User: The target is the activation domain of vitamin B12 dependent methionine synthase from Faecalicoccus.

Target sequence: MIQVNEKEVYRYLGYRNQTPDASILEQIQSCMEQMQQCTPKFVMKEFDLKQCGEDLYFSSVHIHSKDLSKNLKGCEKIVCLATTLGIVPDRLIARANIQNKAQSVILQALGCAMIEAYTDQINEQIKIDARQRGYCCRPRYSCGYGDCALAHQRDFIRILDMPKTIGVTLTQGDLMVPYKSVTAMIGLTREANQDLAGSCQQCEKTDCMYRKG

Starting minibinder: GREFREAEAILERLLREGKMKLPVYQDARQALEAGDRDLVLDSLIFQVRVKLDDGELSERRAERAEEIYREAAERDDFAEIVRELAELLRSR

Co-folded model of the target and the binder:
């Protein structure tokens, strides 16, 4: 099951380095119990990556993106990942909106924290497996970020067969249903982690490449 | 209507600029399509709070966002509320 980081929930709710009072903590704990009923799923596939300037090619996908190209600089393979918490969080939030607005807010924050934690968990396993094969992973990059169009979610539906494999579909606006879902691209490179994070200095100024925020 | 399209465009721009994470963007867009204004604003304030904690938003801007969020129930100009919160997220 997903390990829920209560501090992430607190951050979304505005409790910076504070503990909520007992009444709110009880509501958070109740929401966490309800959310433990979800069954997270993921699907991923690895492809050879071809880069031509700002154009990226893998499987049957073509993306033109300056920002994604910076993220994927030096990568020779790409992992396409999709994760979801499934329909349970959507149902819980919808019911809470009618019955208990305070719980609805908590459930929304918790769902965001949970899908990020689940995606981080899968991402870490990808990094471990890649390391054993001599690869380093770039930070994950989602459709819709920068100049990488959200419409590329349609490519993920096709190449990962997301409706059949994890029960995720797209709306007309390229939003995933169920809501608590993530798509991501993770580049694999044999180069050590350098300034390939797509900062404005991809970059002759190498002294900033490991500036960790 | 017009308010919907304005809010939709604002949210999409936040996603493109990296000011809103994909899952939060999806929550906001689904809330908008459902007509649930409160959940749209919740999604925006969630991002403000995370950015403040990460040091990517000043205390002054975050406090202004919280004021707008607290007072939103007394306003009926939803698209402007969304625009005001989004501008605070787009600045440093």
């Amino acid at each position: 099951m997903i390990q829920v980081n209560e501090k992430e929930v607190y951050r979304y709710l505005g409790y910076r380095n504070q503990t909520p009072d007992a009444s709110i903590l009880e509501q958070i704990q109740s929401c966490m119990e309800q959310m433990q009923q979800c069954t997270p799923k993921f699907v991923m596939k690895e492809f050879d990556l071809k880069q031509c300037g700002e154009d990226l090619y893998f499987s049957s996908v073509h993306i033109h993106s300056k920002d994604l190209s910076k993220n994927l600089k030096g990568c020779e393979k790409i992992v396409c990942l999709a994760t979801t918490l499934g329909i349970v969080p959507d149902r819980l939030i919808a019911r809470a909106n009618i019955q208990n607005k305070a719980q609805s807010v908590i459930l929304q924050a918790l769902g965001c924290a949970m899908i990020e934690a689940y995606t981080d968990q899968i991402n870490e396993q990808i990094k471990i497996d890649a390391r054993q094969r001599g690869y380093c992973c770039r930070p994950r990059y989602s459709c819709g970020y920068g100049d990488c169009a959200l419409a590329h979610q349609r490519d993920f539906i096709r190449i990962l067969d997301m409706p059949k494999t994890i029960g995720v579909t797209l709306t007309q606006g390229d939003l995933m249903v169920p809501y608590k879902s993530v798509t991501a691209m993770i580049g694999l490179t044999r180069e050590a982690n350098q300034d390939l994070a797509g900062s404005c200095q991809q970059c002759e100024k190498t002294d900033c490449m490991y500036r960790k925020g | 209507g017009r308010e919907f399209r304005e809010a939709e465009a604002i949210l999409e721009r936040l996603l493109r600029e990296g000011k809103m994470k994909l899952p939060v963007y999806q929550d906001a867009r689904q809330a908008l399509e459902a007509g649930d204004r409160d959940l749209v604003l919740d999604s925006l304030i969630f991002q403000v709070r995370v950015k403040l904690d990460d040091g990517e938003l000043s205390e002054r801007r975050a406090e202004r966002a919280e004021e707008i969020y607290r007072e939103a129930a007394e306003r009926d100009d939803f698209a402007e509320i969304v625009r005001e919160l989004a501008e605070l997220l787009r600045s440093r």

All structures and binding changes here come from a computational model that evaluates predicted interfaces, not from measurement.

What does R49K do to the binder?

Advisor: Computed binding goes down. R49, in the binder's third helix, hydrogen bonds to the backbone of target Y12 and L13 and lies against L13 and G14. Lysine retains only the G14 contact. The charge is unchanged, so the likely loss is arginine's longer reach and broad, hydrogen-bonding guanidinium group. Binder F46 also shifts, trading target V105 and Q108 for C112. The starting sequence remains the working design.

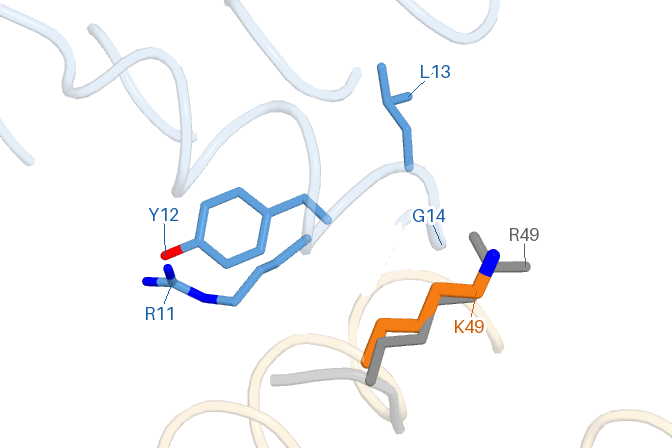
R49K near target R11, Y12, L13 and G14, with the old side chain in gray, the new one in orange and target residues in blue. Each close-up shows one of several predicted models, with close polar atoms joined by dashes; a bond that most other predictions lack is treated as absent in the text.

User: How does P23S fare?

Advisor: It is favored by the calculation. In the binder's second helix, proline rests against target I115 and V182. Serine gives up that packing and hydrogen bonds to target E116, which suggests that a small polar group suits this spot beside a carboxylate. Nearby, binder Q26 gains contact with target L175 and loses its bond to the S181 backbone. P23S enters the working design.

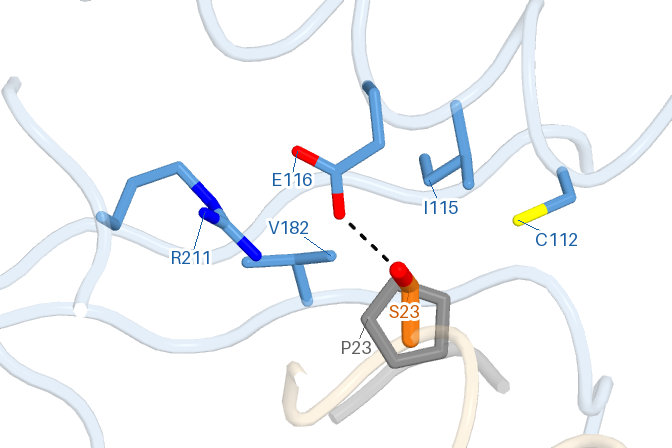
P23S with target C112, I115, E116, V182 and R211.

User: What about D42L+V50L?

Advisor: The pair outperforms the working design in silico. Both positions lie in the third helix. D42 only grazes target V105, whereas leucine packs against V105 and Q108. At 50, leucine keeps valine's contact with target Y12 and extends to R11. Binder F46 meanwhile exchanges target V105 for C112. Fuller nonpolar coverage of the target's helices is a plausible explanation, though neither mutation can be credited separately. Both are carried forward, joining P23S.

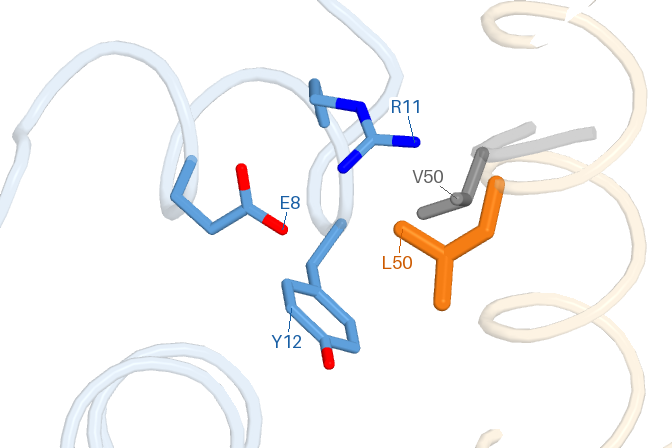
V50L with target E8, R11 and Y12.

User: And L52F?

Advisor: Computed binding is essentially unchanged. Leucine and phenylalanine both lie against target R16 from the third helix, and the ring finds no additional partner. Binder D53 and E59 lose their salt bridges to that arginine, with no evident net cost. The working design keeps L52.

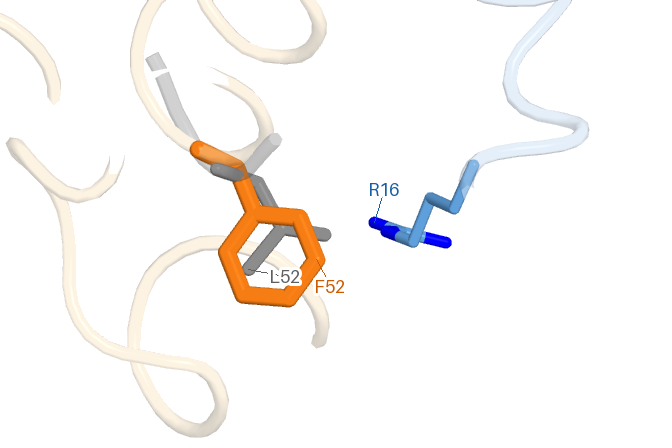
L52F beside target R16.

User: What happens with F46L+D53Y?

Advisor: This variant is predicted to be damaging. F46, in the third helix, spans target Y12, Q108, A109 and C112, while the smaller leucine reaches only Y12. Tyrosine at 53 still leans on target R11 but cannot make aspartate's salt bridges to R11 and R16. The thinner packing around 46 is a plausible cause, although the two mutations are not separated here. Neither is kept.

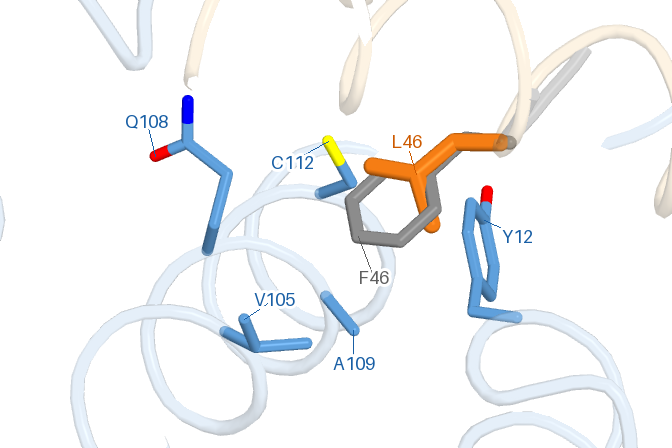
F46L with target Y12, V105, Q108, A109 and C112.

User: How does L22R+D53S compare?

Advisor: The calculation rates it about level with the working design. At the start of the second helix, arginine preserves L22's packing on target S142 and Y145 and its backbone hydrogen bond to Y145, and adds a bond to the C143 backbone. Serine at 53 replaces the salt bridges with a hydrogen bond to target R11. Binder L42 also loses target Q108, and F46 loses C112. Gains and losses may cancel, or each may be minor. The variant is not adopted.

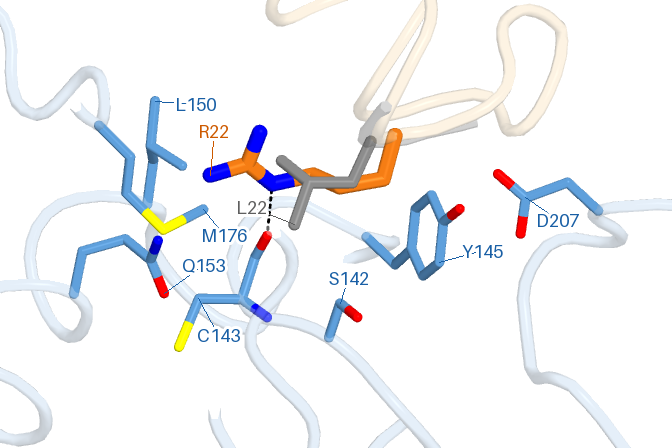
L22R with target S142, C143, Y145, L150, Q153, M176 and D207.

User: What is the result for K21W+D54K?

Advisor: It underperforms in silico. K21, in the loop before the second helix, touches target E116, and tryptophan keeps that contact while adding R211. D54, in the third helix, forms salt bridges with target R11 and R211, but lysine there has no stable partner. Binder D53 also loses its bridge to target R16. Placing a positive charge near those arginines may be unfavorable, as may removing one beside E116, so the blame cannot be assigned. K21 and D54 stay.

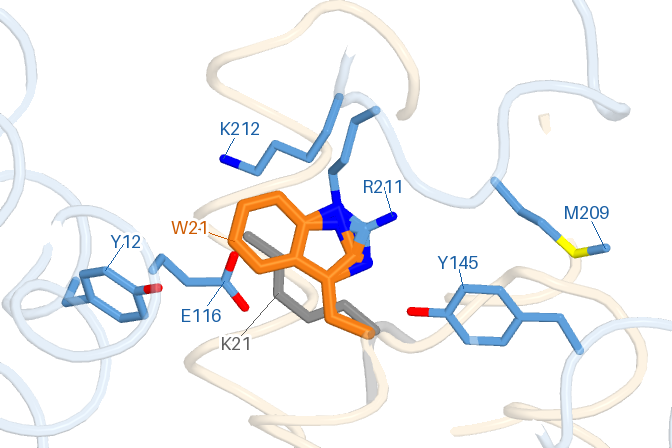
K21W with target Y12, E116, Y145, M209, R211 and K212.

User: Does D38W change anything?

Advisor: It is predicted to be tolerated, without a gain. In the working design, D38 of the third helix only brushes target K101. Tryptophan lies against both K101 and V105, yet the extra contact brings no computed benefit, perhaps because it is at the edge of the interface. D38 is retained.

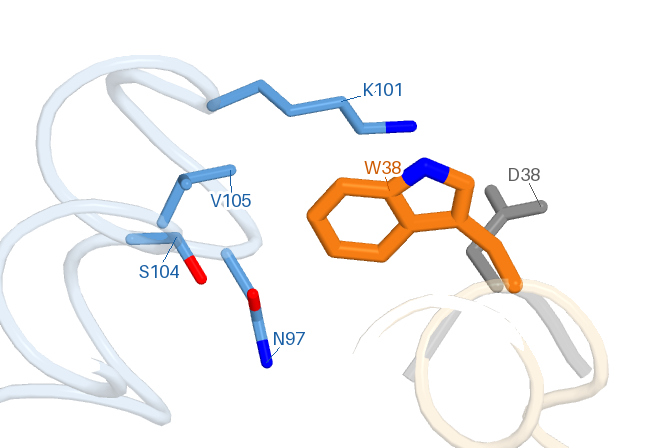
D38W with target N97, K101, S104 and V105.

User: What does L15A do?

Advisor: The calculation disfavors it. L15 reaches from the binder's first helix onto G144 and Y145 in a target loop. Alanine is too short to do more than skim that loop, and binder Y25 loses its contact with target L150 as well. Glycine leaves the target backbone exposed, and a large nonpolar side chain probably serves to cover it and the neighboring tyrosine. The working design keeps L15.

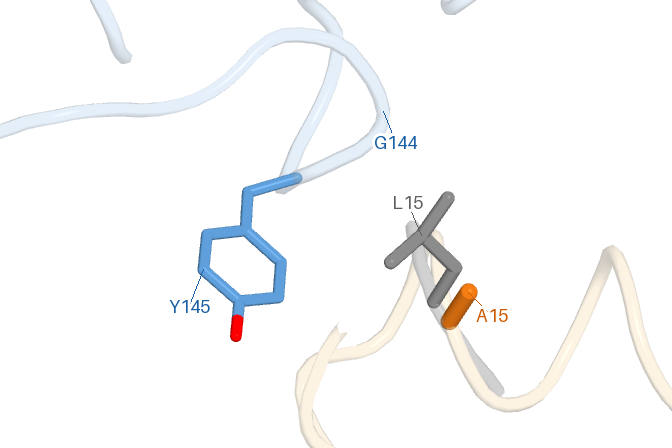
L15A with target G144 and Y145.

User: And L15Q+L42F?

Advisor: Computed binding goes down sharply. Glutamine at 15 touches target G144 but no longer Y145. Binder L22 loses both its packing and its backbone hydrogen bond with Y145, and Y25 loses target L150. Phenylalanine at 42 adds target L13 and A109 to leucine's contacts, while the binder's terminal R92 comes near the like-charged target K205. The weakened hold on the Y145 loop fits the L15A result, but the bulkier F42 could also contribute by shifting the binder. Both mutations are dropped.

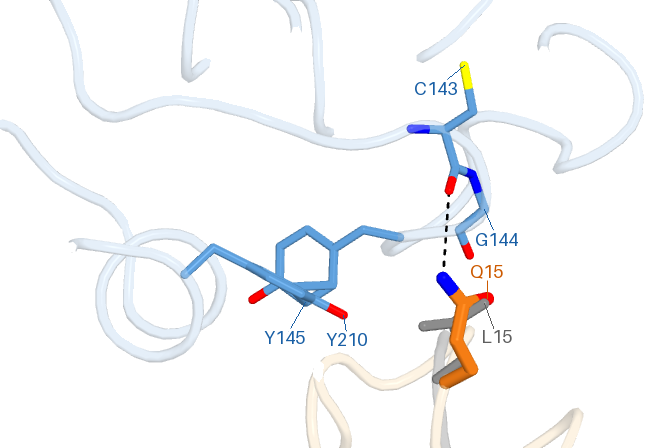
L15Q with target C143, G144, Y145 and Y210.

User: What about R49K+E56A?

Advisor: It is inferior to the working design by the score. Lysine at 49 loses arginine's hydrogen bond to the target Y12 backbone and its packing on L13 and G14, touching R11 instead. E56, in the loop after the third helix, has only a glancing contact with target R211, and alanine has no steady one. Since R49K alone was disfavored on the starting design, it is the likelier cause. Neither mutation is carried forward.

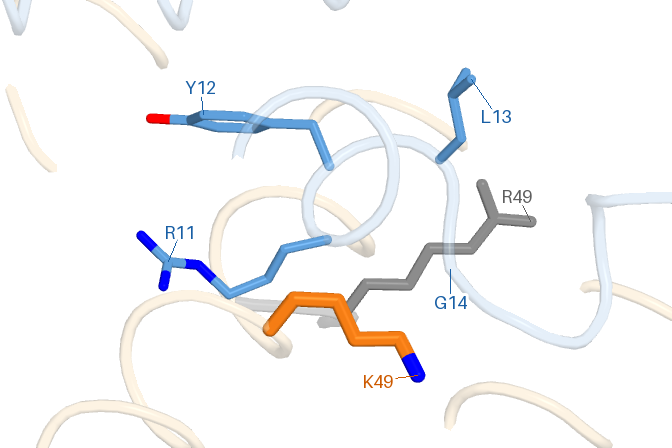
R49K with target R11, Y12, L13 and G14.

User: How does Q30E+D54S do?

Advisor: The calculation sees little difference. Glutamate at 30, in the second helix, still rests on target Y179 but sits near the like-charged target D90. Serine at 54 gives up the salt bridges to target R11 and R211, and binder D53 loses its bridge to target R16, while binder K21 gains one with target E116. Unless that gain compensates, the D54 bridges appear dispensable, so their loss alone may not explain the K21W+D54K result. The working design is unchanged.

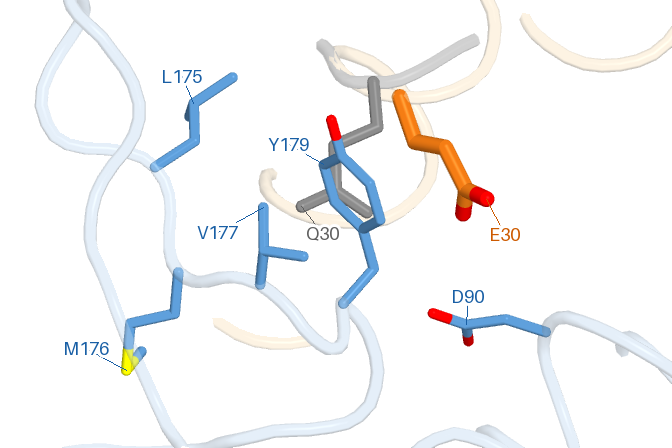
Q30E with target D90, L175, M176, V177 and Y179.

User: What does D53S do by itself?

Advisor: Computed binding holds about steady. Serine loses the salt bridges to target R11 and R16 but still touches R11 and hydrogen bonds to it. A negative charge therefore seems unnecessary here, in line with L22R+D53S. This also points toward F46L in the disfavored F46L+D53Y, although tyrosine's bulk could carry a cost that serine does not. D53 stays.

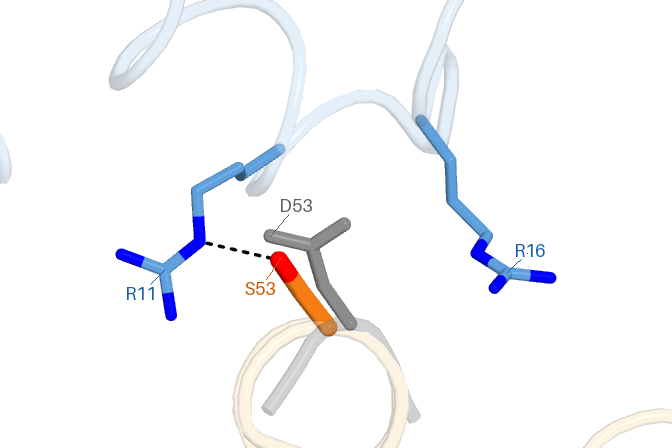
D53S with target R11 and R16.

User: And L89I?

Advisor: It is neutral in silico. Position 89 is in the binder's fifth helix, where neither leucine nor isoleucine makes lasting contact with the target. This conservative swap leaves the interface as it was and is not adopted.

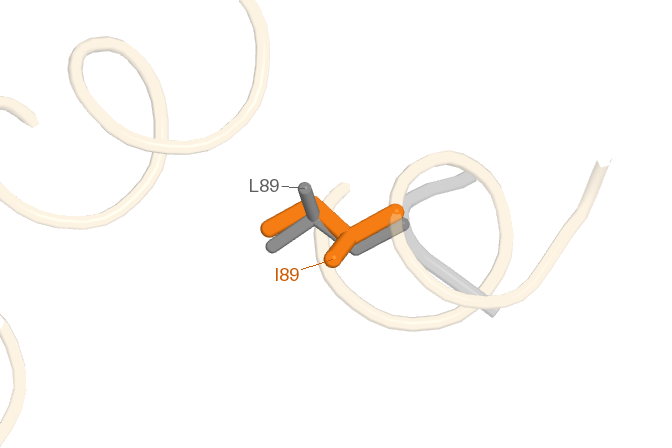
L89I, with no target residue close enough to be drawn.

User: What is predicted for E59L?

Advisor: The mutation is predicted to be tolerated, with no advantage. E59, in the fourth helix, forms a salt bridge with target R16, which leucine hardly reaches. As with L52F and D53S, a bridge to this arginine disappears without a clear penalty, possibly because water competes well for exposed charges. The working design keeps E59.

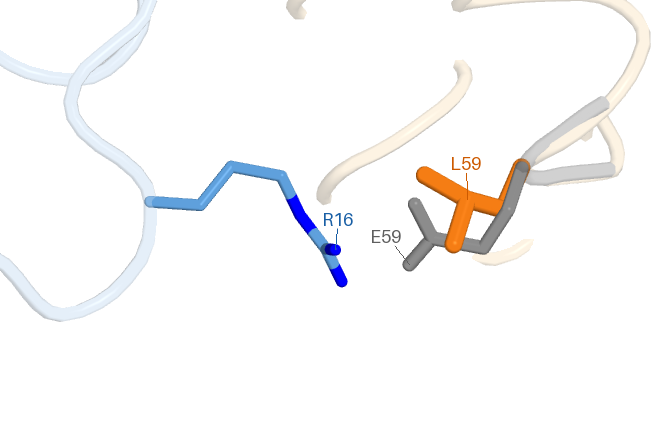
E59L beside target R16.

User: How about M20I?

Advisor: By the score, it is on a par with the working design. From the loop between the first two helices, methionine and isoleucine both make only slight contact with target Y145. Farther away, binder D38 gains a salt bridge with target K101 and L42 loses target Q108, with no apparent net effect. M20 is retained.

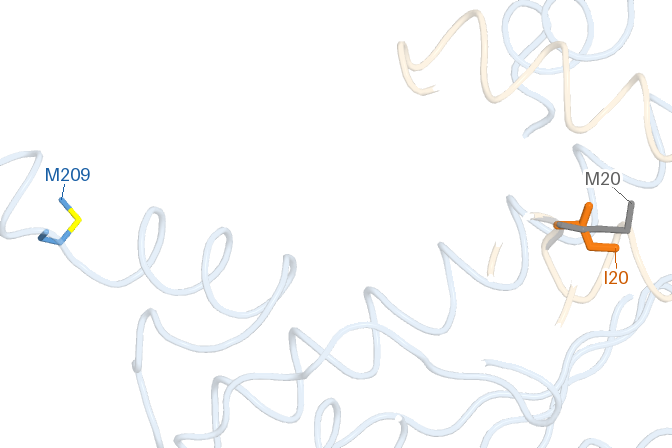
M20I near target M209.

User: What does E56D do?

Advisor: Computed binding stays much the same. The shorter aspartate loses this loop position's faint contact with target R211, and binder D38 again pairs with target K101. Position 56 seems to contribute little, which supports reading R49K+E56A mainly as an effect of the lysine. E56 stays.

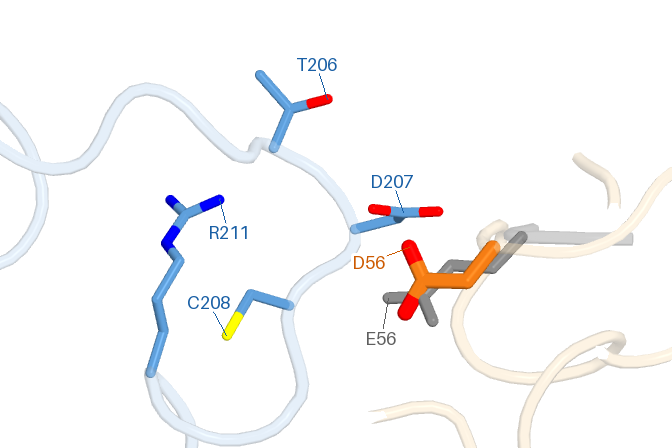
E56D with target T206, D207, C208 and R211.

User: Which design comes out best, and what does this target want from a binder?

Advisor: The best by the calculation is the starting design with P23S+D42L+V50L, and its interface is predicted with confidence.

Final sequence: GREFREAEAILERLLREGKMKLSVYQDARQALEAGDRDLVLLSLIFQVRLKLDDGELSERRAERAEEIYREAAERDDFAEIVRELAELLRSR

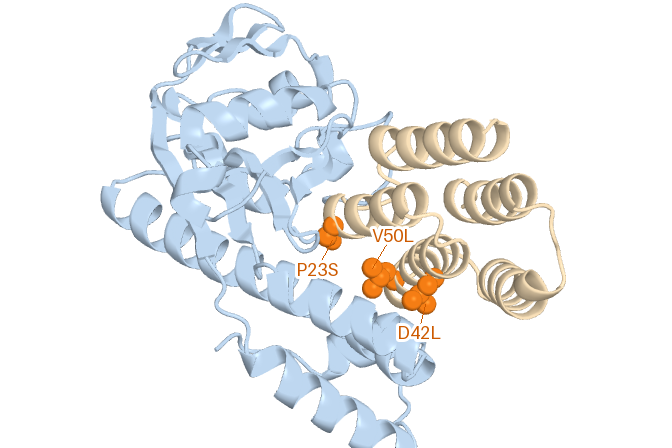
The whole final complex, with the target in pale blue, the binder in pale orange and side chains that differ from the start as orange spheres.

The predictions favor a large nonpolar side chain at binder position 15, with leucine covering target G144 and Y145, and arginine at 49, bonding to the backbone of target Y12. At 23 they prefer serine, which can bond to target E116, over proline. Along the third helix, they favor L42 and L50 together, flanking an aromatic F46 to cover target Y12, V105, Q108, A109 and C112, though the evidence for these positions comes from paired mutations.

Binder L22 bonds through its backbone to target Y145, and arginine there is tolerated alongside D53S. Binder Y25, Q26, D27 and R29 engage the target's L175 to K180 stretch, but their side-chain preferences are untested.

The calculation argues against shrinking L15 or substituting lysine for R49. It also disfavors F46L+D53Y, K21W+D54K and especially L15Q+L42F. Extra bulk at 38 or 52 brings no predicted gain, and the salt bridges from 53, 59 and probably 54 can be given up separately at little computed cost. Overall, the predictions favor well-fitted nonpolar packing and precisely placed hydrogen bonds more than charge pairing with target R11, R16 and R211.